Engineer: The target is a TfoX-like protein from Solirubrobacter, and the site spans strands and loops mixing hydrophobic and basic residues.

Target: MAYDERVAERVRELIAVRPDVVEKRMFGGLGWMLRGNMAVGAMSTGGLLVRVEPEEVEALIREPHVGTFGREGSKPMKGFVVVEPDGLSEAEFADWVDRGCDRALSLPAK

Starting nanobody: QVQLVESGGGLVRTGGSLRLSCAASGSWDDIYEAKWYRQAPGLQREWIATIDFDGQTQYASSVEGRFTGSRENEETVYLYLNNLEPEDTAVYYCEVQFLLSEDGYWGQGTQVTVSS

Co-folded model of the target and the binder:
């Protein structure tokens, strides 16, 4: 599988109320774009990729079920975190999706 | 399976210019980071340029001011080589990191040869 279908279905339910969301097959998973900017992604590993403020990454990765994204042995990718959904309540999951969407909407349209 | 292809190499005289490109097969929408490397005969592979997610660039001191990395469209990353010198002779490689994949991907390289 190129992405986790259960995670993708949860995202679809939450994001359905947003206008102009584009779901896009991507290398390594399934992405949701707002105005050409990625908001969140369902990874083939089962994680949820979430776009965040670059300066927030170090604080966010200290939270439960949140980790860095990037190649092993490399610097963490700026502007993104990986969230493990299995430990989250439905409200927590929805909050993470909203965070990614709000960040994507704050960026210039592509 | 992803295949990265570098192209644009060739034989050029000292002072000449080339444009290298790096393209991935398939959809190539959200590259997080692209890096250029080169390897001259008998030497270790050398990092020379990074183009990050925001389009900002960084260069090794050996090429700064002469080489320019660019993301001019969503599908291709470029390296413009100007004022080439014989010491720039090498195989040039790109490495790409995609947004949803934790692995980096490399091409097979393109040969640049600079004659006197």
């Amino acid at each position: 599988m190129a992405y986790d279908e259960r995670v993708a279905e949860r995202v679809r339910e939450l994001i359905a109320v947003r206008p102009d969301v584009v779901e896009k097959r991507m290398f390594g998973g399934l992405g949701w774009m707002l105005r050409g900017n990625m908001a969140v992604g369902a990874m083939s590993t089962g994680g949820l990729l979430v776009r965040v403020e670059p300066e927030e990454v170090e604080a966010l990765i200290r939270e439960p079920h949140v980790g860095t994204f990037g190649r092993e042995g490399s610097k963490p990718m700026k502007g993104f975190v990986v969230v493990e959904p299995d430990g989250l309540s439905e409200a927590e999951f929805a909050d993470w999706v909203d965070r990614g969407c709000d960040r994507a909407l704050s960026l210039p349209a592509k | 399976q992803v295949q990265l292809v570098e192209s644009g190499g060739g034989l050029v005289r000292t002072g000449g210019s080339l444009r290298l490109s790096c393209a991935a097969s398939g959809s190539w929408d959200d590259i997080y980071e692209a890096k250029w490397y080169r390897q001259a005969p008998g030497l270790q592979r050398e990092w020379i340029a990074t183009i990050d997610f925001d389009g900002q660039t960084q260069y090794a001191s050996s090429v700064e001011g002469r080489f320019t990395g660019s993301r001019e469209n969503e599908e291709t990353v470029y390296l413009y080589l100007n004022n080439l010198e014989p010491e720039d002779t090498a195989v040039y490689y790109c490495e790409v990191q995609f947004l949803l994949s934790e692995d980096g991907y490399w091409g097979q390289g393109t040969q640049v040869t600079v004659s006197s």

Analyst: All structures and outcomes here are computed predictions, untested by experiment. Numbering runs sequentially along each chain, without an antibody scheme.

Engineer: True or false: D29S and D30E in CDR1 favor binding.

Analyst: True, as predicted, and this becomes the running best. Ser29 gives up a salt bridge to target Lys24, while the longer Glu30 leaves target Met26 and pairs with Lys110. Binder Trp28 now lies against target Lys24 and Met26 and forms a backbone hydrogen bond with Phe27, plausibly repaying the loss.

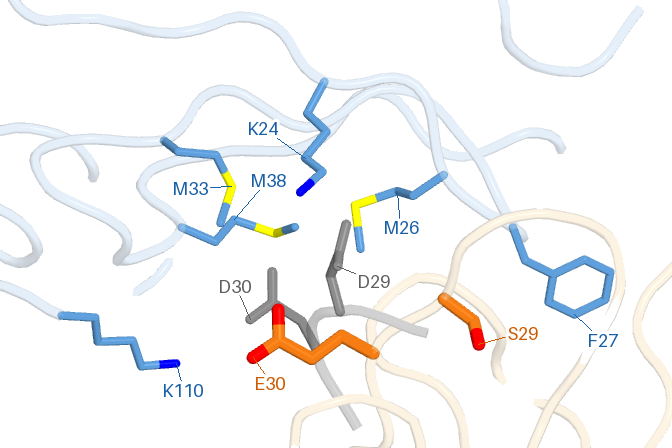
D29S and D30E near target Lys24, Met26 and Lys110, with old side chains gray, new ones orange and target residues blue. Each close-up shows one of several predicted models, with close polar atoms joined by dashes; a bond that most other predictions lack is treated as absent in the text.

Engineer: Which way, if any, do K35E, L100H and E102I move binding?

Analyst: Sharply downward in the prediction, with no reliable pose. In the running best, CDR3's Leu100 fills a target pocket including Met26, Leu30, Met38 and Leu49. Polar histidine may suit it poorly, though the other changes could contribute.

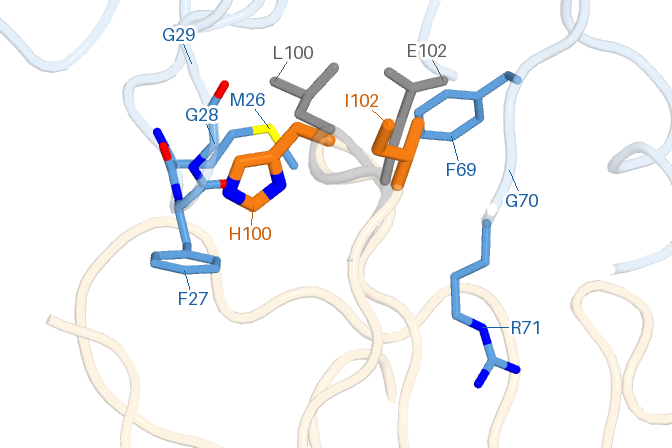
L100H and E102I overlaid on the earlier pose, near target Met26 and Phe69.

Engineer: Do W28P and Y32F in CDR1 reduce affinity?

Analyst: No, they raise predicted affinity, and both are kept. Pro28 retains the backbone bond to target Phe27 and may stiffen the loop. Without a hydroxyl, Phe32 loses the bond to target Lys78 and settles against aromatic Phe69 and Phe80. Binder Glu33 and Gln97 also engage target Arg71.

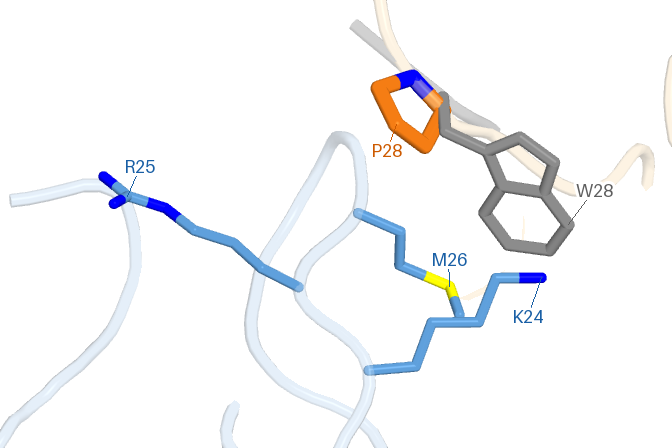
W28P beside target Lys24, Arg25 and Met26.

Engineer: Could S27L, F32K and Y105W cost the binder some grip?

Analyst: Yes, the modelled grip loosens greatly. Leu27 gains target Arg25 and Met26, but Lys32 loses target Phe80 and puts a charge beside hydrophobic residues. Target Phe27 loses both its contact with binder position 105 and its bond to binder Pro28.

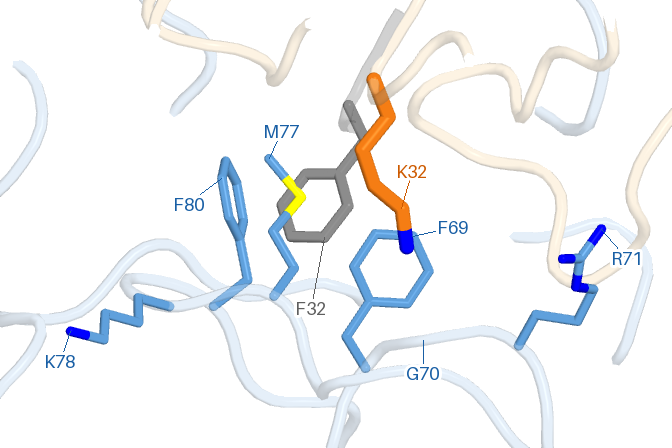
F32K near target Phe69, Met77 and Phe80.

Engineer: Rank S29G with L99I against the running best.

Analyst: The running best is predicted to bind more strongly. Binder position 29 only grazes the target either way. In CDR3, Leu99 reaches target Met38, Leu49, Phe69 and Phe80, whereas Ile99 misses Leu49 and Phe69, perhaps because it branches nearer the backbone.

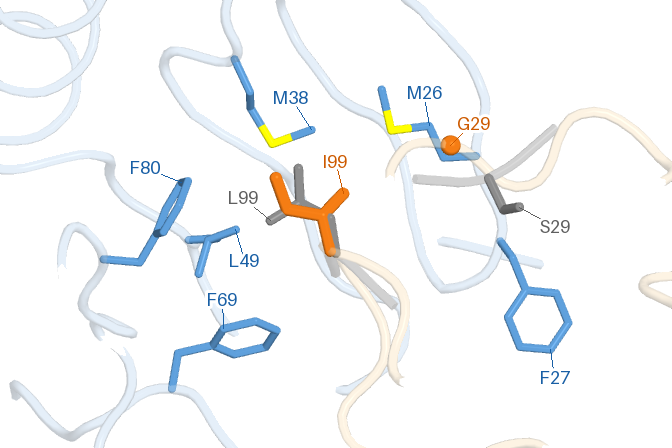
L99I and S29G with target Met26, Met38, Leu49 and Phe69.

Engineer: True or false: E30W and L100W favor binding.

Analyst: False; predicted binding falls steeply, and the pose is uncertain. Trp30 cannot replace glutamate's salt bridge to target Lys110, and Trp100 may be too bulky for leucine's pocket.

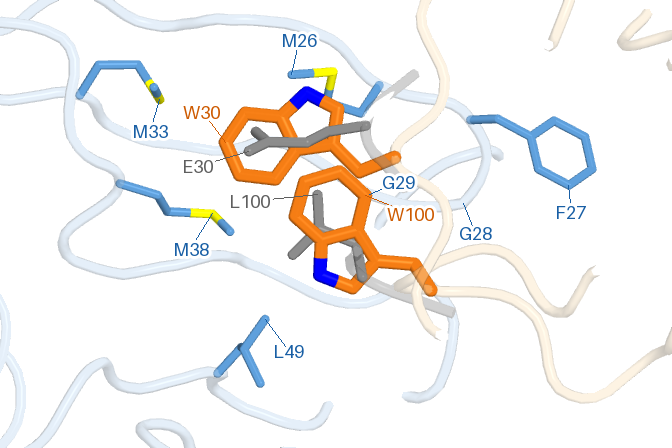
L100W and E30W near target Met26, Met38 and Leu49.

Engineer: In what direction, if any, do D52L and Q97R move binding?

Analyst: Far downward, by prediction, leaving no dependable placement. CDR2's Asp52 has no stable contact to lose, but CDR3's Gln97 bonds to the backbone of target Arg71. An arginine there might repel that residue.

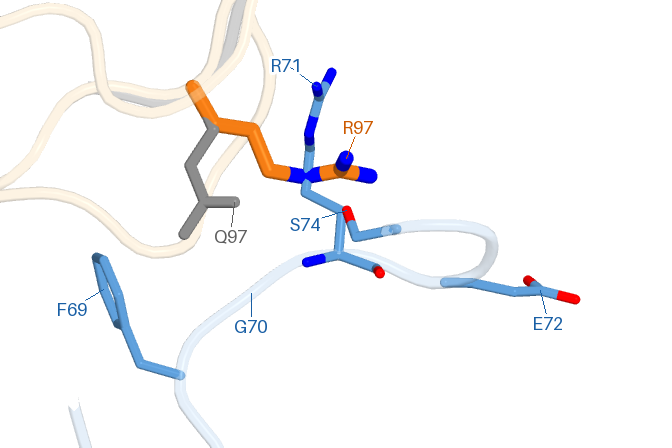
Q97R overlaid on the earlier pose, near target Gly70 and Arg71.

Engineer: Do F32Y, L99F and Y105W reduce affinity?

Analyst: Yes, computed affinity drops greatly. Trp105 still meets target Phe27, but Tyr32 and Phe99 both leave target Phe69 for Met77, and salt bridges to target Arg71 and Lys110 disappear. The larger side chains may shift how the binder sits.

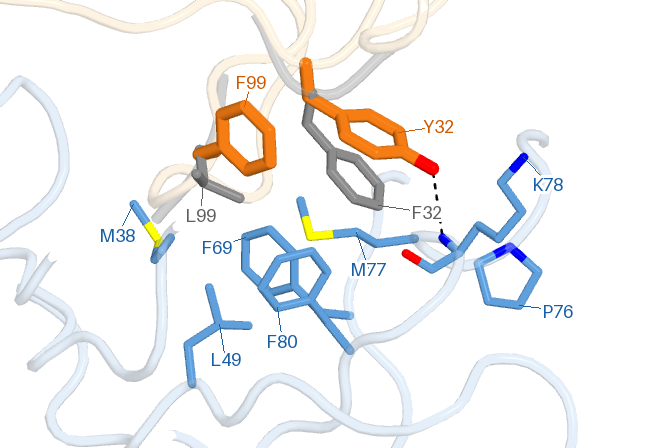
L99F and F32Y among target Phe69, Met77 and Phe80.

Engineer: Could F32Y with D54N cost some grip?

Analyst: Yes, the predicted grip loosens. CDR2's position 54 loses only faint contacts. Tyr32 regains its hydrogen bond to target Lys78 but again leaves Phe69, and binder Glu33 loses target Arg71. The hydroxyl seems a poor trade, though it is not isolated here.

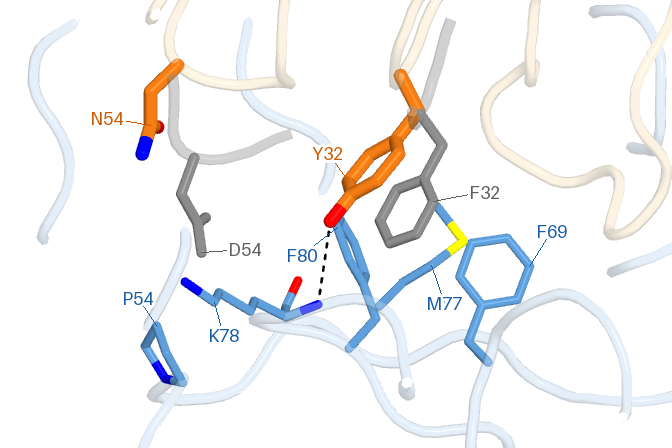
F32Y and D54N near target Phe69, Met77 and Lys78.

Engineer: Which binds more strongly, the running best or a variant with F53L, E95G and V96Q?

Analyst: The running best, by a wide predicted margin; the variant has no trustworthy pose. The changes remove a CDR2 ring resting on target Arg51 and Phe80, and a CDR3 salt bridge to target Arg71. Either could matter, as could replacing binder Val96, despite its minimal contact.

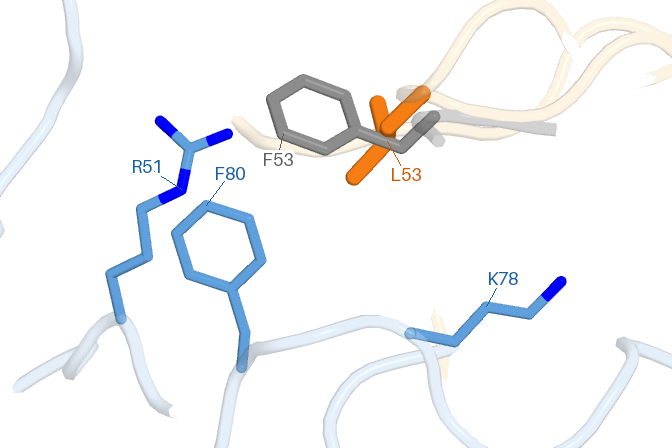
F53L overlaid on the earlier pose, beside target Arg51, Lys78 and Phe80.

Engineer: True or false: E102V, D103R and G104F in CDR3 favor binding.

Analyst: True in the prediction, and all three join the running best. Phe104 lies against target Arg71, which glycine only brushes, possibly adding a cation–π interaction. Val102 gives up most contact with target Met43 and Phe69, and Arg103 has no steady partner. The ring is a plausible contributor, but the credit belongs to the group.

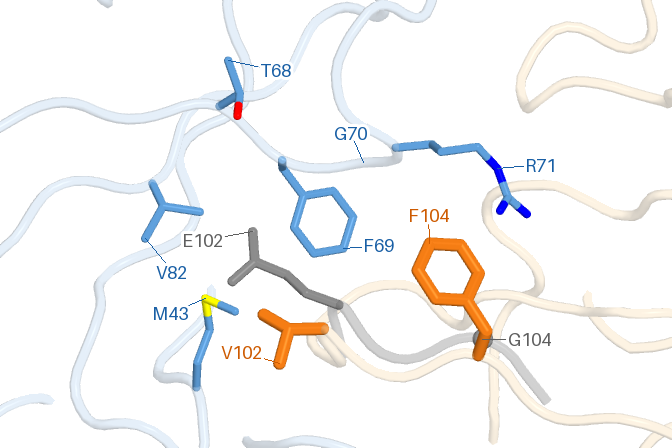
E102V and G104F near target Met43, Phe69 and Arg71.

Engineer: Which way, if any, do P28Y and D52Y move binding?

Analyst: Downward, as modelled. Tyr28 adds contact with target Lys24 and Met26, but Tyr52 trades aspartate's salt bridge to target Lys78, present in this running best, for contact with Lys75. Binder Glu33 also loses target Arg71. The lost charge pairs may outweigh the added packing.

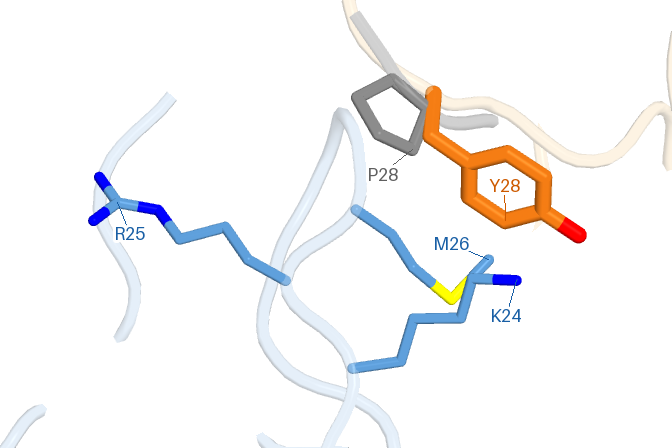
P28Y beside target Lys24, Arg25 and Met26.

Engineer: Do L99V and Y105T reduce affinity?

Analyst: Yes, expected affinity falls. Of leucine's four target partners, the shorter Val99 keeps only Met38, and Thr105 loses tyrosine's contact with target Phe27. Both appear too small to span these gaps.

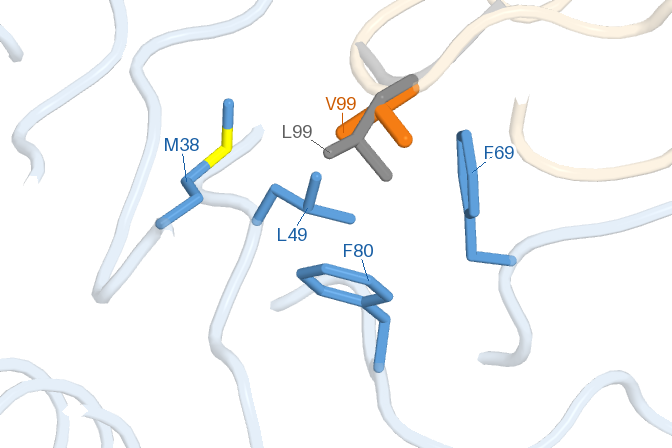
L99V with target Met38, Leu49, Phe69 and Phe80.

Engineer: Could E30W, L99I and L100H cost some grip?

Analyst: Yes, the computed grip is far weaker. Trp30 gains target methionines but forfeits the Lys110 salt bridge, and Ile99 again misses target Phe69. His100 still occupies the pocket, so any cost there may come from burying its polar nitrogens.

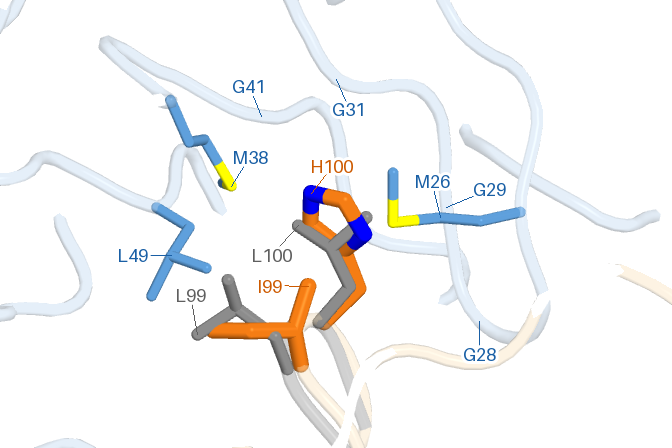
L100H and L99I near target Met26, Met38 and Leu49.

Engineer: Rank F53Y with L100Q against the running best.

Analyst: The running best is predicted to be far stronger. Tyr53 keeps target Phe80 but loses Arg51. Gln100 loses target Met26, Leu30 and Gly41, and its amide probably pays for leaving water to enter a greasy pocket.

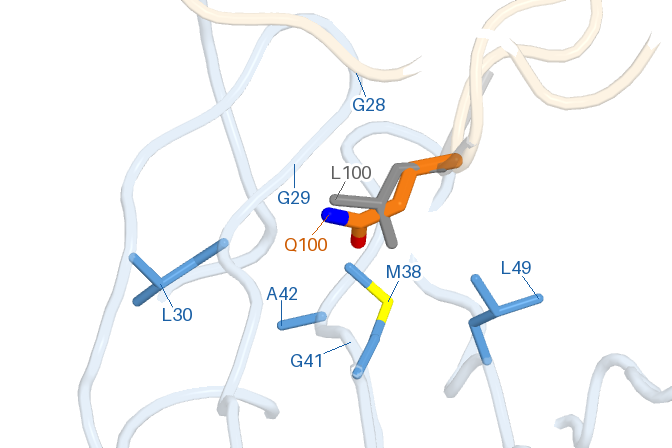
L100Q among target Leu30, Met38, Gly41 and Leu49.

Engineer: True or false: L100N and F104Y favor binding.

Analyst: False; they strongly disfavor predicted binding. Tyr104 still rests on target Arg71. Asn100 gains a hydrogen bond to target Leu30's backbone but keeps packing only against Met38 and Leu49, suggesting that the bond cannot replace a filled pocket.

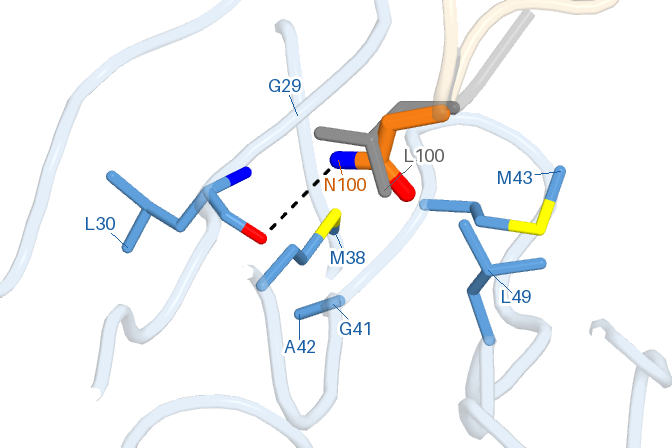
L100N near target Leu30, Met38 and Leu49.

Engineer: Which design is best overall?

Analyst: The one carrying W28P, D29S, D30E, Y32F, E102V, D103R and G104F. It is predicted to bind far better than the start, with a confidently modelled interface.

Its sequence: QVQLVESGGGLVRTGGSLRLSCAASGSPSEIFEAKWYRQAPGLQREWIATIDFDGQTQYASSVEGRFTGSRENEETVYLYLNNLEPEDTAVYYCEVQFLLSVRFYWGQGTQVTVSS

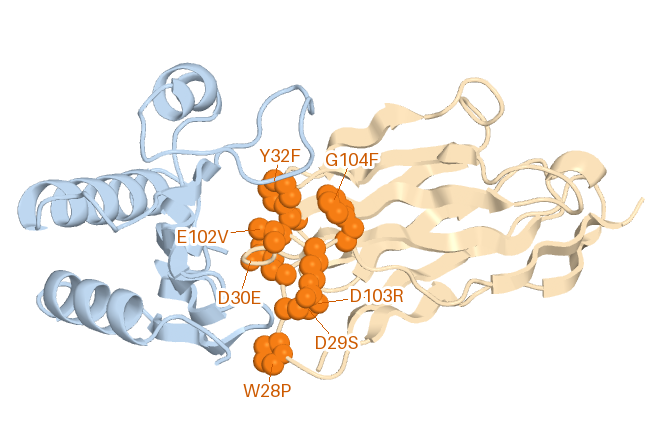
The final complex, with the target pale blue, the binder pale orange and side chains that differ from the start as orange spheres.

Engineer: What does this target want from a binder?

Analyst: The predictions favor two CDR3 leucines: Leu100 in the target pocket around Met26, Leu30, Met38 and Leu49, and Leu99 reaching target Phe69 and Phe80. Around them they favor aromatic rings, with binder Phe32 on target Phe69 and Phe80, Phe53 on target Arg51, Phe104 on target Arg71, and Phe98 and Tyr105 on target Phe27, whose backbone also bonds to binder Pro28. Acidic residues complement the positive charges: binder Glu33 and Glu95 pair with target Arg71, Asp52 with target Lys78, and Glu30 and Glu74 with target Lys110.

They disfavor designs with polar or oversized residues at binder position 100, other hydrophobic shapes at 99, a hydroxyl or charge at 32, or replacement of the acids at 30, 52 and 95. Every trial combines changes, so these preferences are inferences, best supported where they recur, at 32, 99 and 100.